# Side-chain choices for an antibody against a carrier domain

The target is a carrier domain-containing protein from Streptomycetaceae, possibly just one domain of it. Its binding site is a largely helical surface where hydrophobic side chains lie among acidic ones, bordered by loops and a few arginines.

Target sequence: MDVADRVTAVLVRMYRLAPESVLPDVPLYRLHIDSLALEELRLVLEDELRIDLEDVRLTSRSTVRELMDAVCAKTATV

Starting antibody Fv: VH: QVQLVQSGAEVKKPGASVKVSCKASGYTLIDLVLHWVRQAPGQGLEWMGYILLGSTAAKYNEKFKGKATMTSDTSASTAYMELSSLRSDDTAVYYCARFALRYSSFAYWGQGTTVTVSS VL: DIVMTQSPSTLSASVGDRVTITCKASQSVDDLLAWYQQKPGKAPKLLISDATTLQSGVPSRFSGSGSGTEFTLTISSLQPDDFATYFCQQSYSLPLTFGQGTKLEIK

Computed backbone of the complex, before any changes:
């Protein structure tokens, strides 16, 4: 399963989202993922994917694509 | 919804340690992040950090690193917070809480655990 | 760390009064601000999220306003049940921080 599929699965699972709503250009706040929800998401992704996202710049205004790109960059450096 | 039930009040001497528990029940416990918040007598609320239930994955407020250690036990659906080297200024009510995405805030709180540190 | 400063620290008022509590953030927190009510011996109760969104089951006499660095909680006609301590809290960045609280007392 590629990183994008895994990130999508976490978003759908954690926030009870319809899979079709998880679109690349959608900002996270449109999925009701605010700053604290995003911090919780970082924790879950770090645990599941065995990566470190502490230095990654993401905000609730970041898009799903930006999230996936950031996670992908961290899995590529492992 | 998630129901959070905390362990009972504790009285400790300076230098001792204490372990507070927070048992979660209700919805599915997957991806459950539990936060710890303290309130000293007559004071405001201080966020201490959070832990992913069933994991060692946690993030601490820098203020409490070295004082607090958060752990969890998936078989008991329980998060723990251990406070070490207790001092009188660690006397407080300690809450566990869960962030509710629908409300974008802490909508679910445990009942609180009073820890009293006195000689 | 984002410092949340409430004013006043203590407010004396009578049933029926209109009361206003303010919260100032040391930097912008957008609209990611919550208001809580706390009664003695109880956990905080969420009143308002995202600066202005009234929570289900909270009386309509409560309202929130503001964005960025300045926020206000208003009770339009104070009721006996409203005597409590009120806290604001930002969820814009870690560490999460609360205002020091405003104790609303009966006059």

Every structure here, and the effect of every mutation, is computed rather than measured. H: and L: mark the antibody's heavy and light chains, unprefixed residues belong to the target, and numbering is sequential along each chain. Each candidate is built from and compared with the template, the best design so far.

## 1. H:S55G and L:L32I

Problem: What follows from H:S55G in CDR-H2 and L:L32I in CDR-L1?

Solution: The candidate is predicted to bind worse, so the template stays. H:Ser55 hydrogen-bonds to Asp47, while L:Leu32 only grazes Asp34 and Ser35. Glycine has no hydroxyl to offer, but the new complex is too uncertain for its contacts to explain the result.

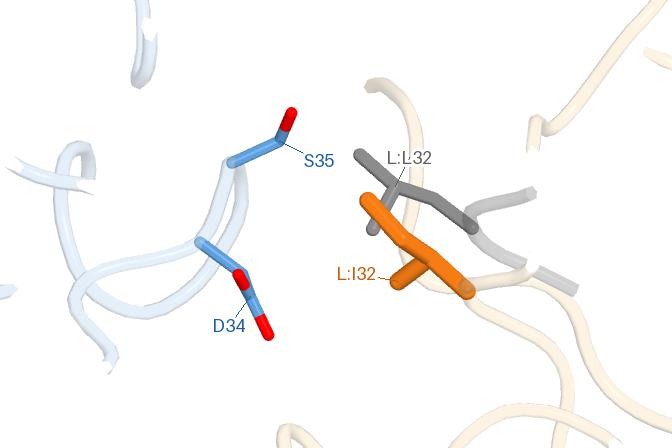
L:L32I beside Asp34 and Ser35, with the old side chain gray, the new one orange and target residues blue. Here and below, any dashes link polar atoms that lie close in one sampled model; the text counts only contacts that most of the models share.

## 2. H:L101I and H:Y103G

Problem: How do H:L101I and H:Y103G, both in CDR-H3, affect the complex?

Solution: They are predicted to stabilize it greatly, and both enter the template. H:Ile101 keeps leucine's contact with Tyr15 and also reaches Arg16. H:Tyr103 has no stable partner, whereas H:Gly103 forms a backbone-to-backbone hydrogen bond with His32. The H:Ser104 backbone also gains a bond to Asp34. Glycine may let the loop settle closer, though neither mutation is tested alone.

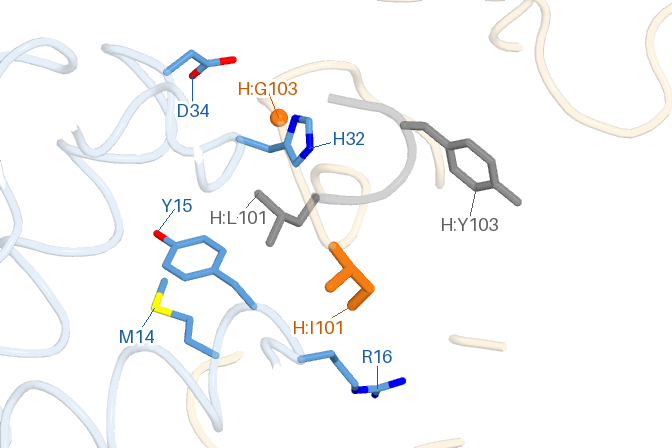
H:L101I and H:Y103G near Tyr15, Arg16 and His32, with the old binder overlaid on the new pose.

## 3. H:I101T and L:Y92K

Problem: What happens with H:I101T in CDR-H3 and L:Y92K in CDR-L3?

Solution: The predicted effect is neutral, and the template stands. H:Thr101 rests against Tyr15 and Arg16 as isoleucine does, perhaps because both branch near the backbone. L:Lys92, like tyrosine, bonds to Ser35 through its main chain, which may make the side chain secondary.

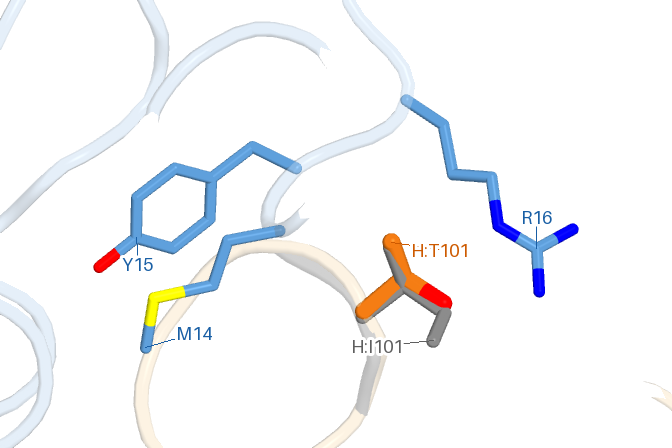
H:I101T beside Met14, Tyr15 and Arg16.

## 4. H:Y50R and L:Y92F

Problem: How does a candidate with H:Y50R in CDR-H2 and L:Y92F fare?

Solution: It underperforms badly in silico and is dropped. H:Arg50 keeps tyrosine's Leu43 contact and adds a salt bridge to Glu39 and a hydrogen bond to its backbone. L:Phe92 retains the Ser35 bond. However, H:Ser55 loses Asp47 and H:Ala57 loses Leu43, suggesting that accommodating arginine disturbs the rest of CDR-H2.

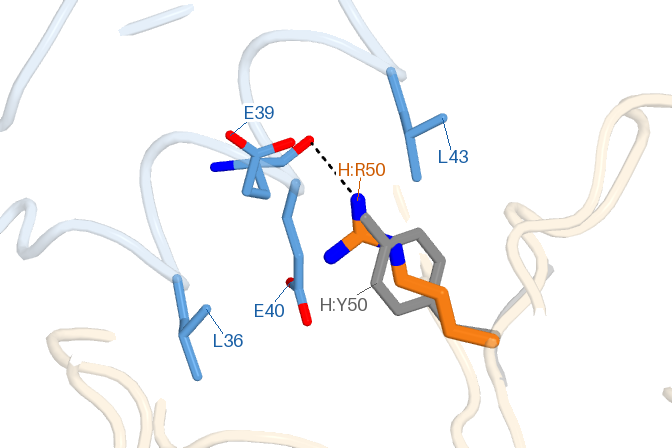
H:Y50R among Leu36, Glu39, Glu40 and Leu43.

## 5. H:F99L and L:L96V

Problem: What comes of shrinking two hydrophobic residues with H:F99L in CDR-H3 and L:L96V in CDR-L3?

Solution: The predicted effect is strongly positive, and this becomes the template. Both positions still touch Leu36, and H:Leu99 keeps the Glu40 contact. Around them, H:His35 gains contact with Leu36 as L:Leu94 loses it, and H:Ser104 trades its main-chain bond to Asp34 for bonds to the Leu36 and Ala37 backbone. The smaller pair may let this helix seat more deeply.

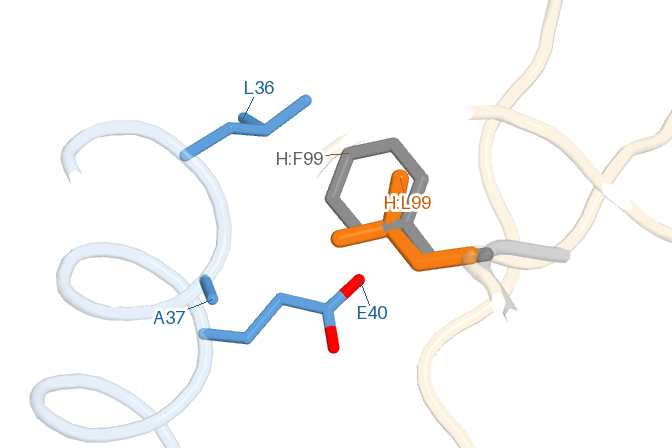
H:F99L beside Leu36, Ala37 and Glu40.

## 6. H:Y27I and H:L52R

Problem: What is the effect of H:Y27I in CDR-H1 with H:L52R in CDR-H2?

Solution: Predicted binding is worse, and neither is kept. H:Ile27 loses tyrosine's faint contact with Arg16. H:Arg52 preserves leucine's packing against Leu43, Val44 and Asp47 and adds salt bridges to Asp47 and Glu48, but approaches the positive Arg13. That repulsion, with lost contacts such as the backbone bond between L:Ser91 and Leu36, may outweigh the bridges.

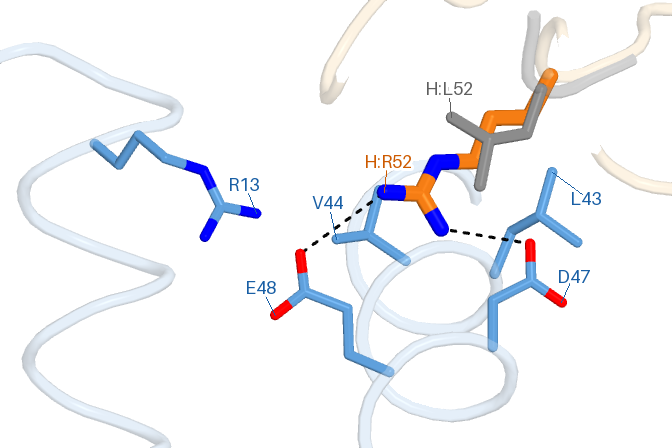
H:L52R among Arg13, Leu43, Val44, Asp47 and Glu48.

## 7. H:I101V and H:G103R

Problem: How does the complex respond to H:I101V and H:G103R?

Solution: The pair is predicted to destabilize it, so the template remains. H:Val101 reaches Tyr15 but no longer Arg16. H:Arg103 gives up glycine's His32 bond and merely brushes Asp34, while H:Ser104 loses Ala37. As with tyrosine earlier, a bulky residue in glycine's place seems to hinder the loop's approach.

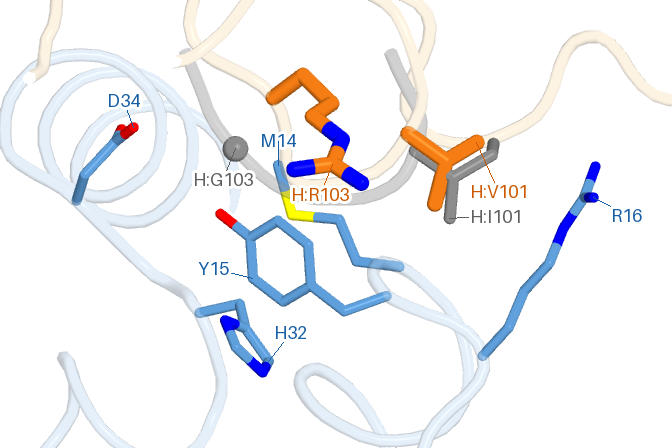
H:I101V and H:G103R near Tyr15, Arg16, His32 and Asp34.

## 8. H:Y50F, H:R102Y and L:L32E

Problem: Where do H:Y50F, H:R102Y and L:L32E, spread over three loops, leave the design?

Solution: It outperforms the template in silico and replaces it. H:Phe50 touches Glu39 as well as Leu43. In CDR-H3, H:Tyr102 keeps the His32 contact but lacks arginine's bonds to the Tyr15 and Arg16 backbone. Where L:Leu32 simply lies against Asp34, L:Glu32 also hydrogen-bonds to the side chain and backbone of Ser35, plausibly offsetting repulsion from Asp34. H:Thr28 gains a bond to Arg16 and H:Lys59 a salt bridge to Glu39. No single mutation can take the credit.

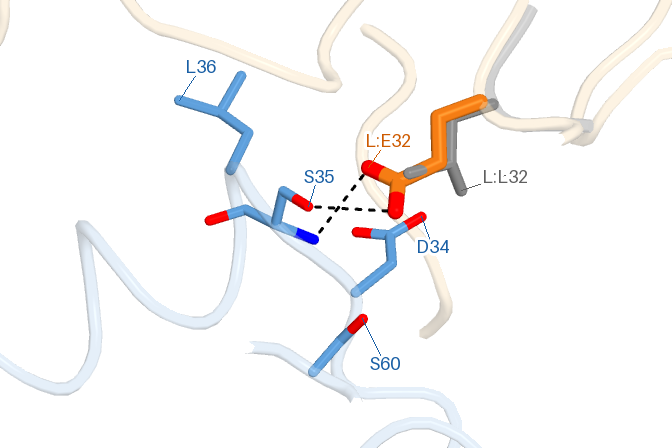
L:L32E beside Asp34, Ser35, Leu36 and Ser60.

## 9. H:L99S and L:E32M

Problem: What if H:L99S adds polarity while L:E32M removes a charge?

Solution: The candidate is predicted to bind far worse and is set aside. H:Ser99 hydrogen-bonds to Glu40 but gives up leucine's packing there and at Leu36. L:Met32 touches Asp34 without either Ser35 bond, and CDR-H3 loses its hold on His32. Each position seems to receive chemistry less suited to its partner.

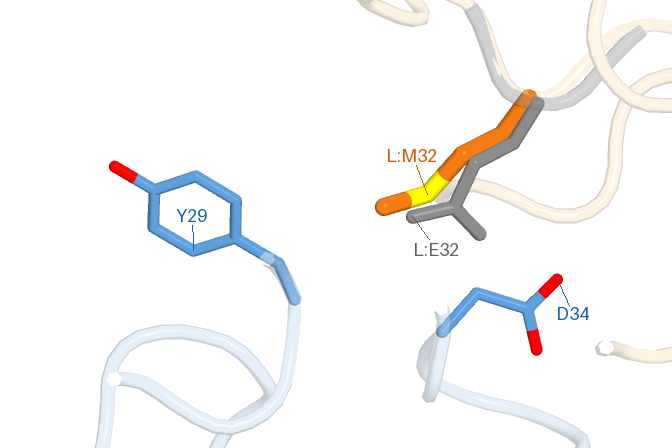
L:E32M near Tyr29 and Asp34, with the old binder overlaid on the new pose.

## 10. H:Y102R, L:E32H and L:S91R

Problem: What results from H:Y102R and L:E32H together with L:S91R in CDR-L3?

Solution: The predicted effect is negative, and the template holds. H:Arg102 regains its bonds to the Tyr15 and Arg16 backbone, while L:His32 bonds to Ser35 but not its backbone. L:Arg91 forms a salt bridge with Asp34 and a main-chain bond to Ser35, replacing serine's packing and backbone bond with Leu36. H:Ser104 also loses its Leu36 bond, so a looser grip on the helix's start may be responsible.

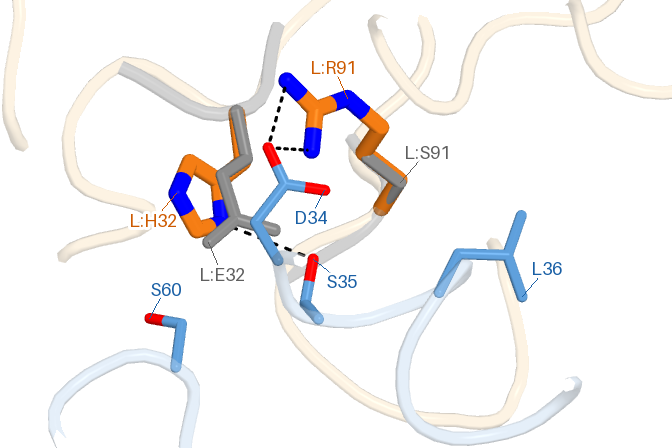
L:E32H and L:S91R near Asp34, Ser35, Leu36 and Ser60.

## 11. H:S104K and L:E32H

Problem: How does L:E32H fare alongside H:S104K in CDR-H3?

Solution: This pairing underperforms in silico and is not retained. H:Ser104 bonds to Asp34 and the backbone of Leu36 and Ala37, whereas H:Lys104 hardly meets Asp34 despite its opposite charge. L:His32 only skims Ser35 and Ser60, losing glutamate's bonds. Lysine is probably too long for serine's niche.

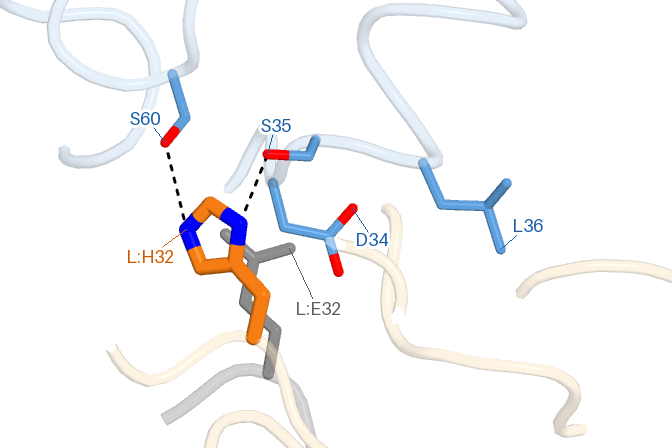
L:E32H beside Asp34, Ser35, Leu36 and Ser60.

## 12. H:L99E and H:S104Y

Problem: What do H:L99E and H:S104Y do to the complex?

Solution: They are predicted to destabilize it, leaving the template unchanged. H:Glu99 replaces packing against Leu36 and Glu40 with a negative charge beside Glu40. H:Tyr104 loses serine's hydrogen bonds and just grazes His32. Repulsion and crowding could both contribute.

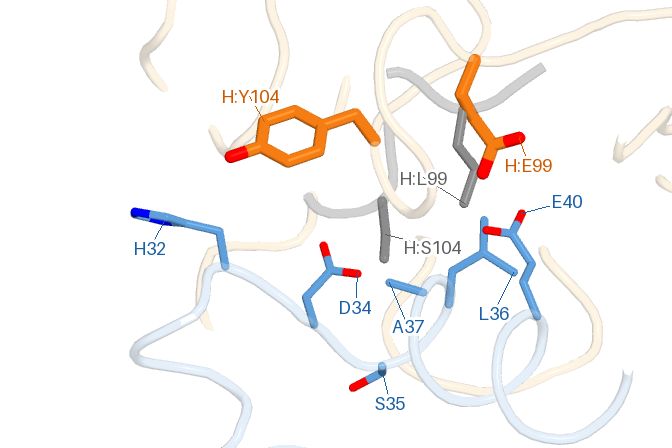
H:S104Y and H:L99E near His32, Asp34, Leu36, Ala37 and Glu40.

## 13. H:T28Q, H:F106Y and L:S91N

Problem: What follows from H:T28Q in CDR-H1, H:F106Y in CDR-H3 and L:S91N?

Solution: Predicted binding is about the same, so the template stays. H:Gln28 preserves the Arg16 bond, and H:Tyr106 remains at the fringe of Leu36. L:Asn91 keeps serine's Leu36 contacts and adds a bond to Asp34. That gain may balance losses elsewhere, including the bonds from H:Gly103 to His32 and H:Ser104 to Leu36.

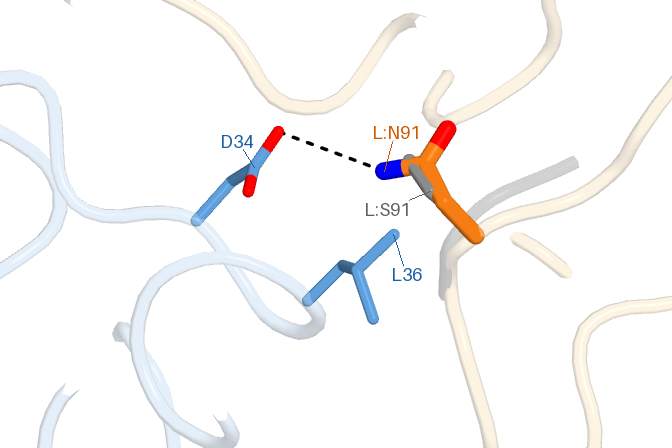
L:S91N beside Asp34 and Leu36.

## 14. H:S104V and L:E32I

Problem: What happens when H:S104V and L:E32I make two polar positions hydrophobic?

Solution: The predicted effect is strongly negative, and both are discarded. H:Val104 lies against Leu36 and Ala37, and L:Ile32 against Ser35, but the hydrogen bonds of serine and glutamate vanish. CDR-H3 also loses its His32 contacts. A helix's first turn exposes backbone NH groups, which probably need polar partners here.

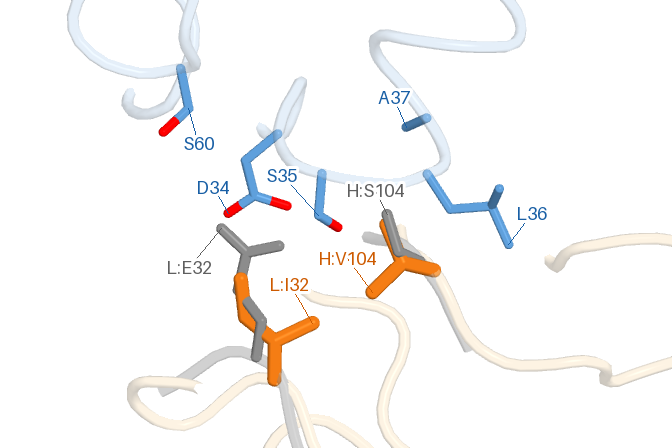
H:S104V and L:E32I near Asp34, Ser35, Leu36 and Ala37.

## 15. H:D31M, H:S55R and L:E32Y

Problem: How does H:D31M in CDR-H1 perform with H:S55R and L:E32Y?

Solution: The candidate is predicted to bind worse and is dropped. H:Met31 nestles among Val10, Arg13, Met14 and Val44 but forfeits aspartate's salt bridge to Arg13. H:Arg55 turns the Asp47 hydrogen bond into a salt bridge while nearing the target's like-charged Arg50. L:Tyr32 bonds to Ser60 instead of Ser35. The new contacts apparently fail to repay the polar ones lost.

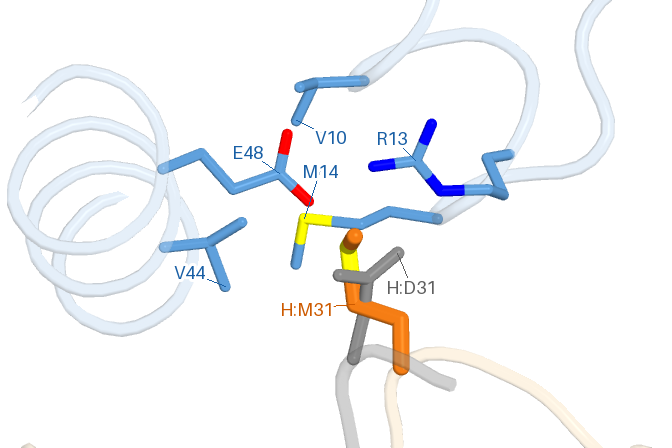
H:D31M among Val10, Arg13, Met14, Val44 and Glu48.

## 16. H:F50Y, H:Y102G and L:Y92K

Problem: What is the combined effect of H:F50Y, H:Y102G and L:Y92K?

Solution: The candidate roughly matches the template in silico and does not replace it. H:Tyr50 covers Glu39 and Leu43 just as phenylalanine does. H:Gly102 retains only faint contact with His32 and Tyr15, and L:Lys92 loses the Ser35 bond. Bonds to Arg16, Glu39 and Leu36 disappear elsewhere too, so the contacts do not explain the tie.

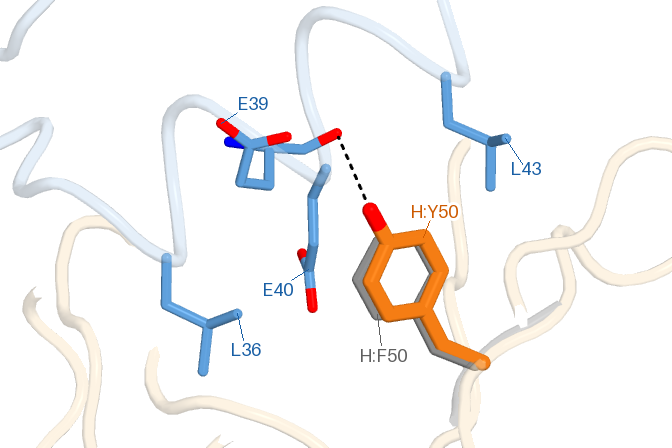
H:F50Y among Leu36, Glu39, Glu40 and Leu43.

## 17. H:T28Q, H:H35R and L:L94Y

Problem: How do H:T28Q and H:H35R in CDR-H1, with L:L94Y in CDR-L3, affect the complex?

Solution: They are predicted to destabilize it severely, and none is kept. H:His35 touches Leu36 and hydrogen-bonds to Glu40. H:Arg35 instead bonds to the Leu36 backbone and forms salt bridges with Glu39 and Glu40, while CDR-H3 loses bonds to His32 and Ala37. H:Gln28 and L:Tyr94 keep only marginal contact with Arg16 and Glu39, respectively. Since candidate 13 tolerates H:T28Q, crowding by the other two mutations is the likelier cause.

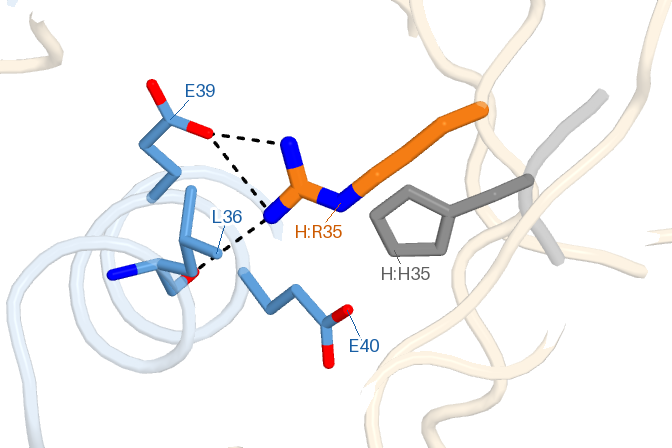
H:H35R beside Leu36, Glu39 and Glu40.

## 18. H:A57K, H:S104N and L:L94K

Problem: What comes of H:A57K in CDR-H2 with H:S104N and L:L94K?

Solution: The predicted effect is neutral, and the template stands. H:Lys57 keeps alanine's contact with Leu43 but not Asp47. L:Lys94 adds a salt bridge to its Glu39 contact, while H:Lys59 turns from Glu39 to Glu46 and Glu54. H:Asn104 reproduces serine's bonds to Asp34, Leu36 and Ala37, suggesting that another compact polar residue can serve.

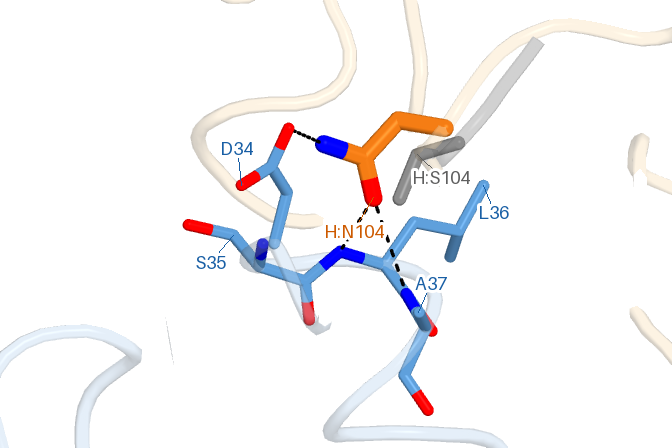
H:S104N beside Asp34, Ser35, Leu36 and Ala37.

## What this target wants from a binder

Candidate 8 is the best design overall and is predicted to bind far better than the start. It carries H:Y50F, H:F99L, H:L101I, H:R102Y, H:Y103G, L:L32E and L:L96V.

Final sequence: VH: QVQLVQSGAEVKKPGASVKVSCKASGYTLIDLVLHWVRQAPGQGLEWMGFILLGSTAAKYNEKFKGKATMTSDTSASTAYMELSSLRSDDTAVYYCARLAIYGSSFAYWGQGTTVTVSS VL: DIVMTQSPSTLSASVGDRVTITCKASQSVDDELAWYQQKPGKAPKLLISDATTLQSGVPSRFSGSGSGTEFTLTISSLQPDDFATYFCQQSYSLPVTFGQGTKLEIK

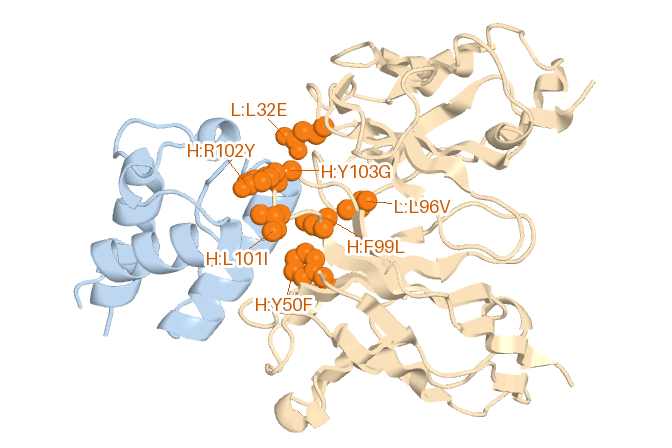
The whole final complex, with the target pale blue, the binder pale orange and side chains that differ from the start as orange spheres.

Because mutations come in groups, preferences at single positions are inferences. Around Leu36, the predictions favor moderately sized hydrophobic residues, H:Leu99 and L:Val96, with H:His35 bonding to Glu40. From Asp34 to Ala37 they favor hydrogen-bonding partners: L:Glu32, and serine or asparagine at H:104 and L:91. H:Gly103 appears to let CDR-H3 lie close, with isoleucine or threonine at H:101 covering Tyr15 and Arg16.

Farther along the helix, the favored designs keep an aromatic ring at H:50 against Leu43, H:Leu52 against Val44 and H:Ser55 bonded to Asp47, with H:Asp31 pairing with Arg13 nearby. H:102 and L:92 appear more permissive.

The predictions disfavor bulk at H:103, large or nonpolar residues at H:104, polar residues at H:99, and replacing L:Glu32. They also disfavor adding arginine simply because the site is acidic: candidates with it at H:35, H:50, H:52, H:55 or L:91 all gain salt bridges, yet lose other contacts and underperform in silico.